# Fitting a nanobody to iron superoxide dismutase

The nanobody covered a patch of *Escherichia coli* iron superoxide dismutase made up of an exposed β-strand and the loops and helices around it.

Target sequence: SFELPALPYAKDALAPHISAETIEYHYGKHHQTYVTNLNNLIKGTAFEGKSLEEIIRSSEGGVFNNAAQVWNHTFYWNCLAPNAGGEPTGKVAEAIAASFGSFADFKAQFTDAAIKNFGSGWTWLVKNSDGKLAIVSTSNAGTPLTTDATPLLTVDVWEHAYYIDYRNARPGYLEHFWALVNWEFVAKNLAA

Starting nanobody: QLQLQESGPGLVKPSETLSLTCTVSGGSVSSNRYEWGWIRQPPGKGLEWIGHIYYSGRAYYNPSLENRVTISVDTSKNQFSLKLSSVTAADTAVYYCARRPVIRVVGKPSEYRGQGTLVTVSS

Structure prediction before any mutation:
């Protein structure tokens, strides 16, 4: 069975950008519920014993929705860090400049895509199989794991990600997101 | 081959409800890889997204229309539908049903659109 992974930082470490209260609900309730639901749904099925990624790539319906959200949230927590943000350096900065022209252009495009990803979903920076980077938006539980692209960075735009701190102001949430981006994790994903 | 076919009345009186159905063939509205939606193009204007629905029933609407629009899916008939209430002459447009992938590369076209059907709102 799957377990809720440990948060990479203390529940209050992302304040003031993301409050401890948001983490308590987003991680402790929403992420945990996806784990619990997934375990319940796969009992007695051919999915028992398969890896999370294997389940995501081969399942549909409720199994897919819960498995993908478990993976997406785990990835999301690693995309954030306390005392992080700023601009990328090294290979990440080079790849972003090559694909988007500049970090400023990338940041504007990513932010706009996340704001315009209406409803519930995720917005991603990915590396395509040809090595070029792209911005991808997904609806609901959608995830680039069902494609041949490599996810590098994501932002959760489900309302549960930001409503406690920002209410309906998704743009405000996105402004603060940039202060938390863990560029070291992005670099690790790019090198993989 | 995927085909999307719009059907419904071509003429609707002001204040009434515009109602259209999209029949899907060569694909399934139950797919978790796609959303199903409606767009329209008023005479002399650009395309305007109306909304999308996932097969679970979860729908998302253009904020300018959301208080008047309902999109629904009937998986047993492989169809989805549009209802737009309290129509005025401004709602005269060619209405298209469309399939949109759940995973979308920003800046790349990705929708598949039907032929469209003209709906005129007139007395």
């Amino acid at each position: 069975s799957f377990e809720l992974p440990a948060l990479p930082y203390a529940k209050d470490a992302l304040a003031p950008h993301i409050s401890a209260e948001t983490i308590e609900y987003h991680y402790g309730k929403h992420h945990q519920t996806y784990v619990t639901n997934l375990n319940n749904l796969i009992k007695g099925t051919a999915f028992e014993g398969k890896s999370l990624e294997e389940i995501i790539r081969s399942s549909e319906g409720g199994v897919f929705n819960n498995a993908a959200q478990v993976w997406n949230h785990t990835f999301y927590w690693n995309c954030l860090a306390p005392n992080a943000g700023g601009e990328p350096t090294g290979k990440v900065a080079e790849a972003i400049a090559a694909s988007f022209g500049s970090f400023a252009d990338f940041k504007a495009q990513f932010t706009d895509a996340a704001i315009k990803n209406f409803g519930s979903g995720w917005t991603w920076l990915v590396k395509n199989s040809d090595g070029k980077l792209a911005i991808v938006s997904t609806s609901n539980a959608g995830t680039p794991l069902t494609t041949d692209a490599t996810p590098l960075l994501t932002v959760d735009v489900w309302e549960h990600a930001y409503y406690i701190d920002y209410r309906n102001a998704r743009p405000g949430y996105l402004e603060h997101f940039w202060a938390l981006v863990n560029w070291e994790f992005v670099a690790k994903n790019l090198a993989a | 081959q995927l085909q999307l076919q719009e059907s419904g009345p071509g003429l609707v009186k002001p204040s009434e409800t515009l109602s259209l159905t999209c029949t899907v063939s060569g694909g399934s509205v139950s797919s978790n890889r796609y959303e199903w939606g409606w767009i329209r193009q008023p005479p002399g204007k650009g395309l305007e997204w109306i909304g999308h629905i996932y097969y679970s029933g979860r729908a998302y609407y253009n904020p300018s229309l959301e208080n008047r629009v309902t999109i629904s899916v009937d998986t047993s008939k492989n169809q989805f539908s549009l209802k737009l209430s309290s129509v005025t002459a401004a709602d005269t447009a060619v209405y298209y049903c469309a399939r949109r992938p759940v995973i979308r590369v920003v800046g790349k076209p990705s929708e598949y659109r039907g032929q469209g059907t003209l709906v005129t709102v007139s007395s």

All structures and binding outcomes here were predictions, with no experimental measurements behind them. Numbering ran sequentially along each chain, not by an antibody scheme, and residues belong to the nanobody unless assigned to the target. Each mutant was built from and compared with the best design so far, called the reference.

## The target strand and neighboring loops

The first swap, p.Ile103Thr, replaced a CDR3 residue that rested against target Thr138 and Thr147. The modelled interface was essentially unchanged, and the reference stayed. Threonine kept only the target Thr138 contact, while Arg33 met target Thr146. A smaller β-branched side chain apparently sufficed.

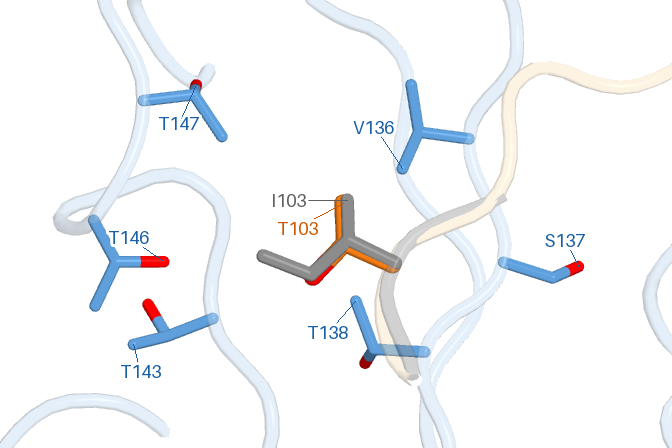
The p.Ile103Thr swap, with the old side chain gray, the new one orange, and target residues, including Thr138 and Thr147, blue. These views use one predicted model apiece and draw its polar contacts as dashes; the text counts only contacts that most of the models share.

In CDR3, p.Arg104Tyr replaced an arginine that hydrogen-bonded to target Asn117 and Ser139 and paired backbones with target Ser137. The calculation strongly disfavored it. Tyrosine preserved the pairing but lost both other bonds, which probably depended on arginine's reach and multiple donors.

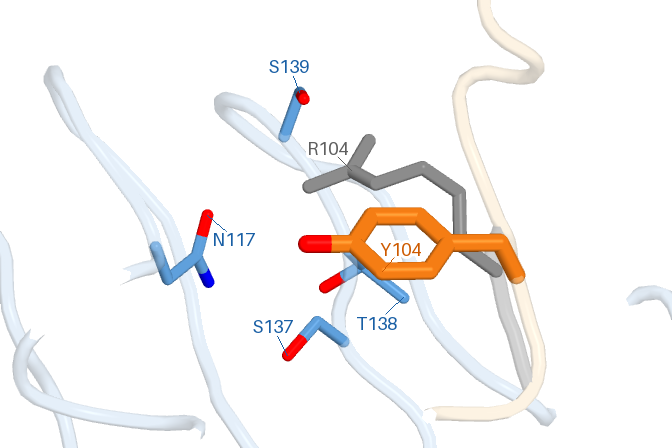
The p.Arg104Tyr swap beside target Asn117, Ser137 and Ser139.

Next came p.Tyr54Asp + p.Val102Ala. Tyr54 in CDR2 grazed target Asn65 and Asn140, while Val102 in CDR3 lay against target Ser139 and bonded to its backbone. Predicted binding diminished. Asp54 and Tyr55 gained hydrogen bonds to target Asn140 and Asn65, respectively, but Ala102 kept only the backbone bond. Either lost packing or the new charge could have been responsible.

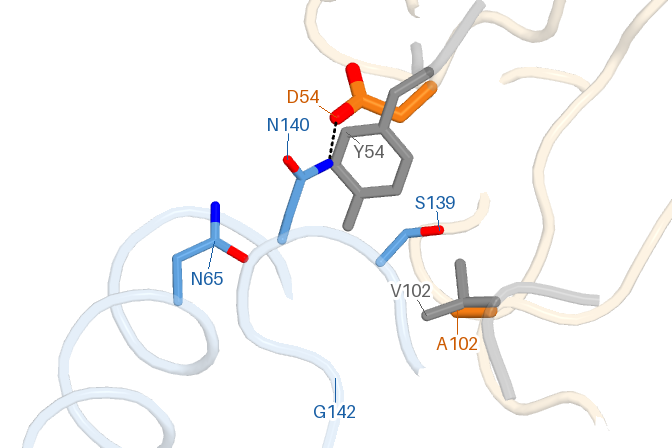
The swaps p.Tyr54Asp + p.Val102Ala with target Asn65, Ser139 and Asn140.

Further along CDR3, p.Val106Tyr enlarged a residue that touched target Ala113 and Ile135 and paired backbones with the latter. The mutant was about level by the score and was not kept. Tyrosine retained those contacts, reached target Gln109 and hydrogen-bonded to target Asp112. Ile103 lost target Thr147, perhaps offsetting the gains.

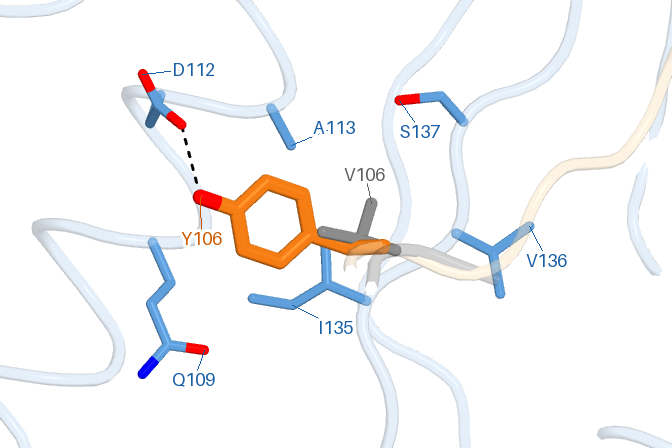
The p.Val106Tyr swap among target Gln109, Asp112, Ala113 and Ile135.

In CDR2, p.Tyr60Ser removed a ring that sat on target Gly119 and hydrogen-bonded to target Asn140. The modelled interface improved slightly, making this the reference. Serine only skimmed the target loop from Phe118 to Ser120. The contacts did not explain the gain, though a bulky residue may have fitted awkwardly there.

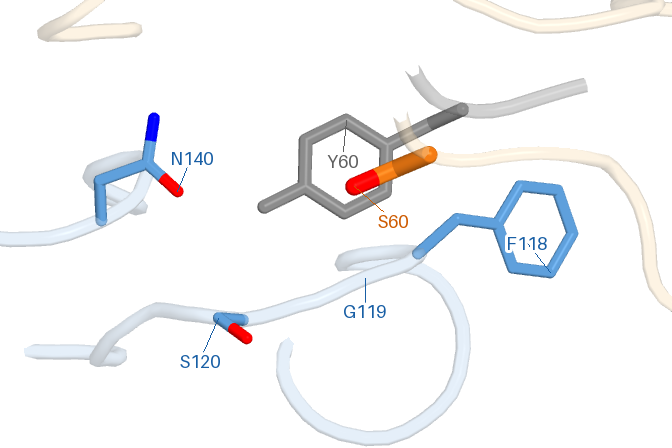
The p.Tyr60Ser swap near target Phe118, Gly119, Ser120 and Asn140.

## Along the strand from target Ser139 to Ile135

The mutant p.Glu35Thr + p.Val102Leu changed two residues lying against target Ser139, of which Glu35, in CDR1, also hydrogen-bonded to target Ser139 and Asn140. It was far inferior by the score. Leu102 kept valine's contacts and added target Gly142, whereas Thr35 made neither of glutamate's bonds. Threonine was plausibly too short, although leucine's effect was not isolated.

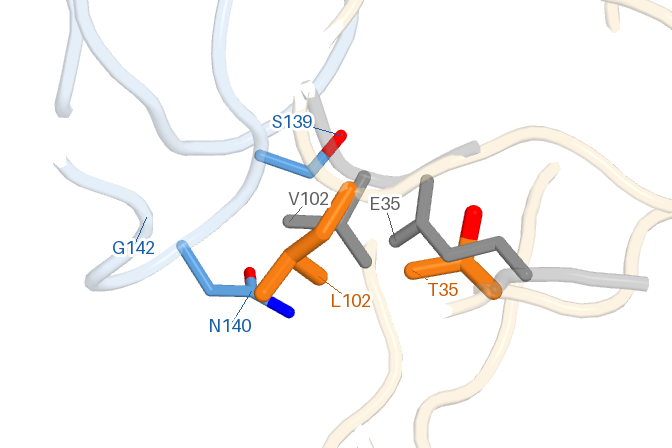
The swaps p.Glu35Thr + p.Val102Leu around target Ser139, Asn140 and Gly142.

With p.Ile103Tyr + p.Arg104Asn, the swaps fell on the isoleucine touching target Thr138 and Thr147 and the arginine bonded to target Asn117 and Ser139. The modelled interface deteriorated. Tyr103 spread onto target Val136, Thr143 and Pro144, but Asn104 held only its backbone bond. Broader packing seemingly could not replace arginine's polar links, though either swap may have hurt.

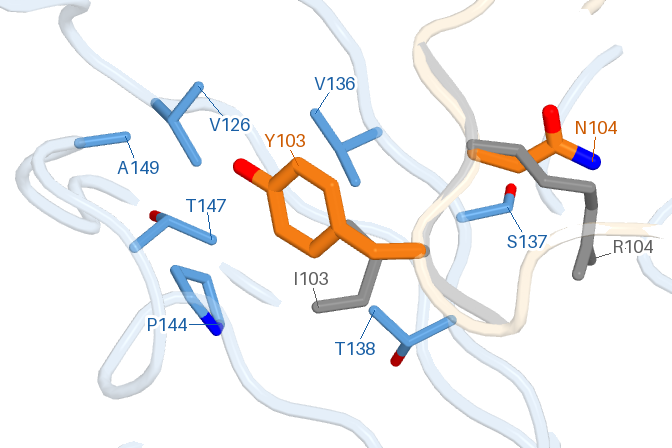
The swaps p.Ile103Tyr + p.Arg104Asn with target Val136, Ser137, Thr138, Pro144 and Thr147.

The swap p.Val106His put an imidazole where valine met target Ala113 and Ile135. Predicted binding hardly moved, so valine stayed. Histidine made the same contacts, and Arg33 gained a hydrogen bond to target Thr146. Position 106 appeared tolerant, perhaps because its backbone bond survived each swap.

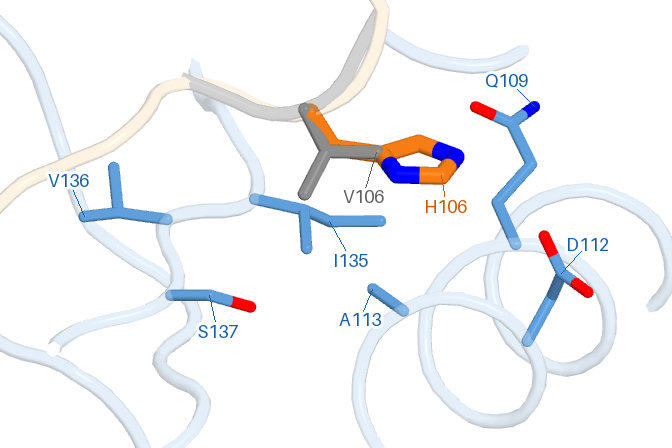
The p.Val106His swap beside target Ala113 and Ile135.

## The CDR2 and CDR1 flanks

In p.His52Tyr + p.Arg58Ser, both swaps lay in CDR2. His52 had brushed target Phe118, while Arg58 had hydrogen-bonded to target Ser120 and Asn140 and leaned on target Trp158. The calculation slightly favored the pair, which was carried forward. Tyr52 had no lasting target contact and Ser58 scarcely reached target Asn140, so the contacts left the gain unexplained.

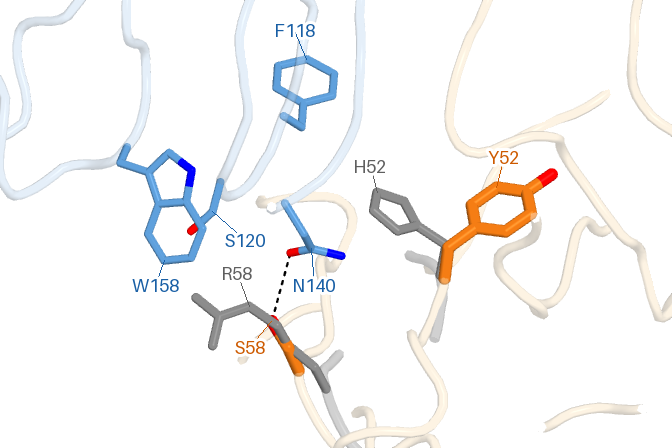
The swaps p.His52Tyr + p.Arg58Ser near target Phe118, Ser120, Asn140 and Trp158.

In CDR1, p.Asn32Ile replaced an amide resting on target Glu60. The swap was predicted to boost binding and joined the reference. Isoleucine touched both Glu60 and Phe64 of the target, and Arg33 formed a salt bridge with that glutamate. Glu35 also bonded to target Asn140, and Tyr54 settled against target Asn65. A nonpolar side chain probably suited the aromatic ring and steadied nearby contacts.

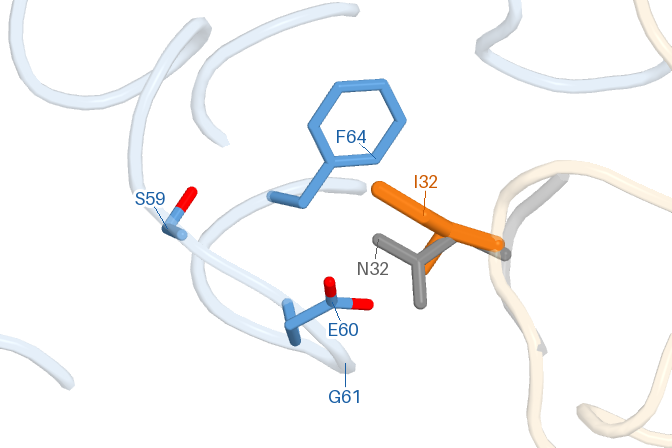
The p.Asn32Ile swap beside target Glu60 and Phe64.

## CDR3 and its neighbors at the interface

The swap p.Ile103Ser shortened the side chain covering target Thr138 and Thr147. This mutant proved inferior by the score. Serine made only glancing contact, and Glu35 lost its bond to target Asn140. Since threonine had been tolerated, its extra methyl group probably supplied packing that serine lacked.

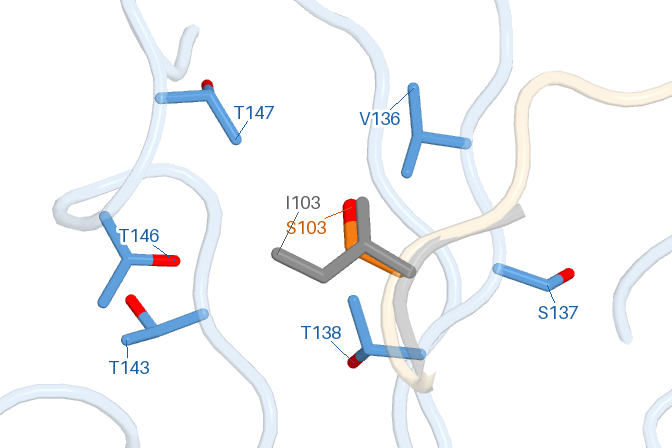
The p.Ile103Ser swap with target Val136, Ser137, Thr138 and Thr147.

Near the start of CDR3, p.Arg100Asn changed a residue that only just reached target Ser139. The calculation disfavored it. Asn100 had no stable target contact, and elsewhere Ile32 lost target Phe64, Arg33 its salt bridge, and Tyr54 its hydrogen bond to target Asn65. Arginine may have supported the neighboring loops indirectly.

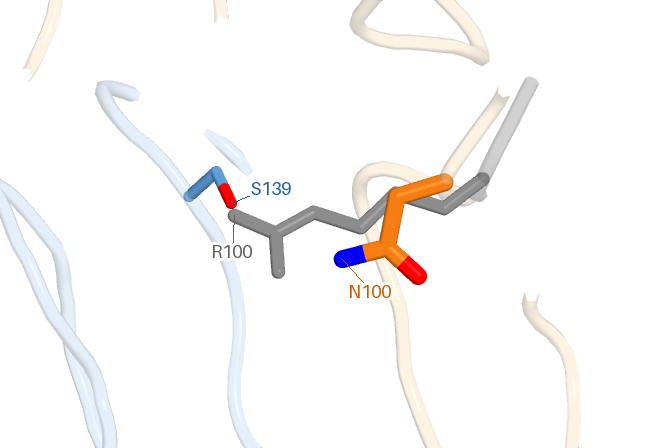
The p.Arg100Asn swap near target Ser139.

The mutant p.Ser60Leu + p.Val105Met enlarged two lightly engaged residues, Ser60 by target Phe118 and Gly119, and Val105 by target Ile135 and Val136. Binding was predicted to diminish. Leu60 pressed against the same loop and Met105 reached target Ala134, but the Arg33 salt bridge and Tyr54's bond to target Asn65 disappeared. Added bulk at either site may have shifted the nanobody.

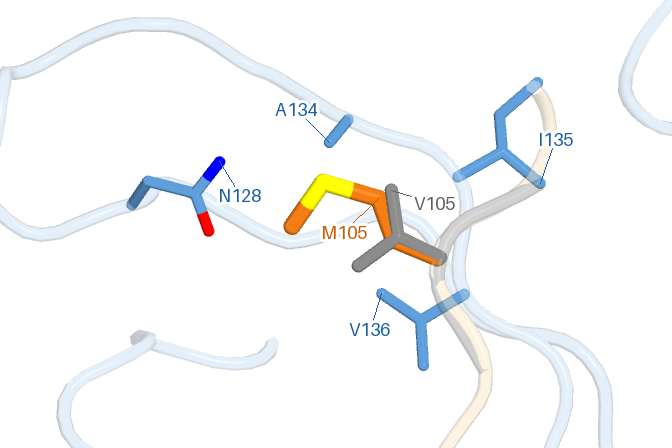
The p.Val105Met swap beside target Ala134, Ile135 and Val136.

In p.Ile32Asn + p.Arg104Phe, the residue touching target Glu60 and Phe64 reverted, and the arginine bonded to target Asn117 and Ser139 became aromatic. The modelled interface deteriorated sharply. No reliable binding arrangement emerged, so contacts could not be assigned. An earlier reference differed only by having Arg104, which implicated phenylalanine, probably because its side chain cannot donate hydrogen bonds.

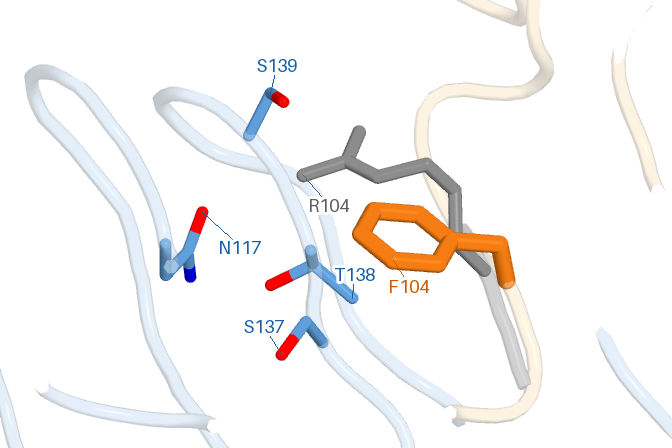
The p.Arg104Phe swap with target Asn117, Ser137 and Ser139.

The swap p.Glu35Asn shortened and neutralized the side chain bonded to target Ser139 and Asn140. It was disfavored by the calculation. Asparagine bonded only to target Ser139, while Arg33 lost its salt bridge and Tyr54 its packing. As with threonine, insufficient reach was a likely cause, though charge may also have mattered.

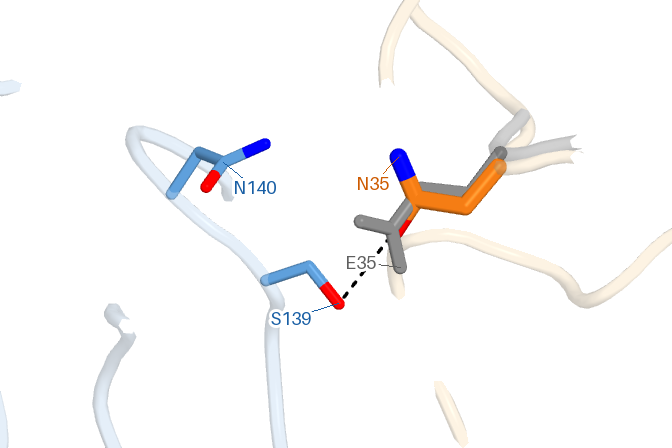
The p.Glu35Asn swap beside target Ser139 and Asn140.

## The whole interface

The best design, p.Asn32Ile + p.His52Tyr + p.Arg58Ser + p.Tyr60Ser, was far superior to the start by the score.

Final sequence: QLQLQESGPGLVKPSETLSLTCTVSGGSVSSIRYEWGWIRQPPGKGLEWIGYIYYSGSASYNPSLENRVTISVDTSKNQFSLKLSSVTAADTAVYYCARRPVIRVVGKPSEYRGQGTLVTVSS

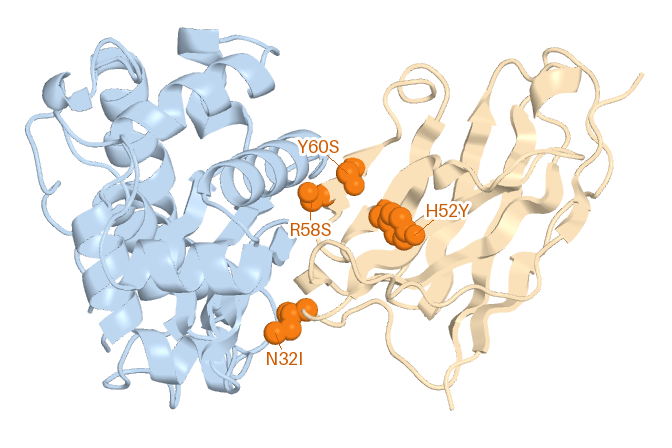
The final complex, with the target pale blue, the nanobody pale orange and the changed side chains as orange spheres.

The predictions favored a CDR3 that paired with the target strand through the backbones of positions 102, 104 and 106. Around target Ser139 they preferred long polar side chains, with Arg104 also reaching target Asn117 and Glu35 reaching target Asn140. They favored a β-branched residue at 103 against target Thr138, and nonpolar Ile32 against target Phe64, beside the salt bridge from Arg33 to target Glu60. Position 106 accepted valine, histidine or tyrosine, and a small residue was mildly preferred at 60.

The calculations argued against replacing Arg104 or Arg100, shortening Glu35, or trimming position 103 to serine. Extra contacts from larger side chains did not by themselves promise stronger predicted binding.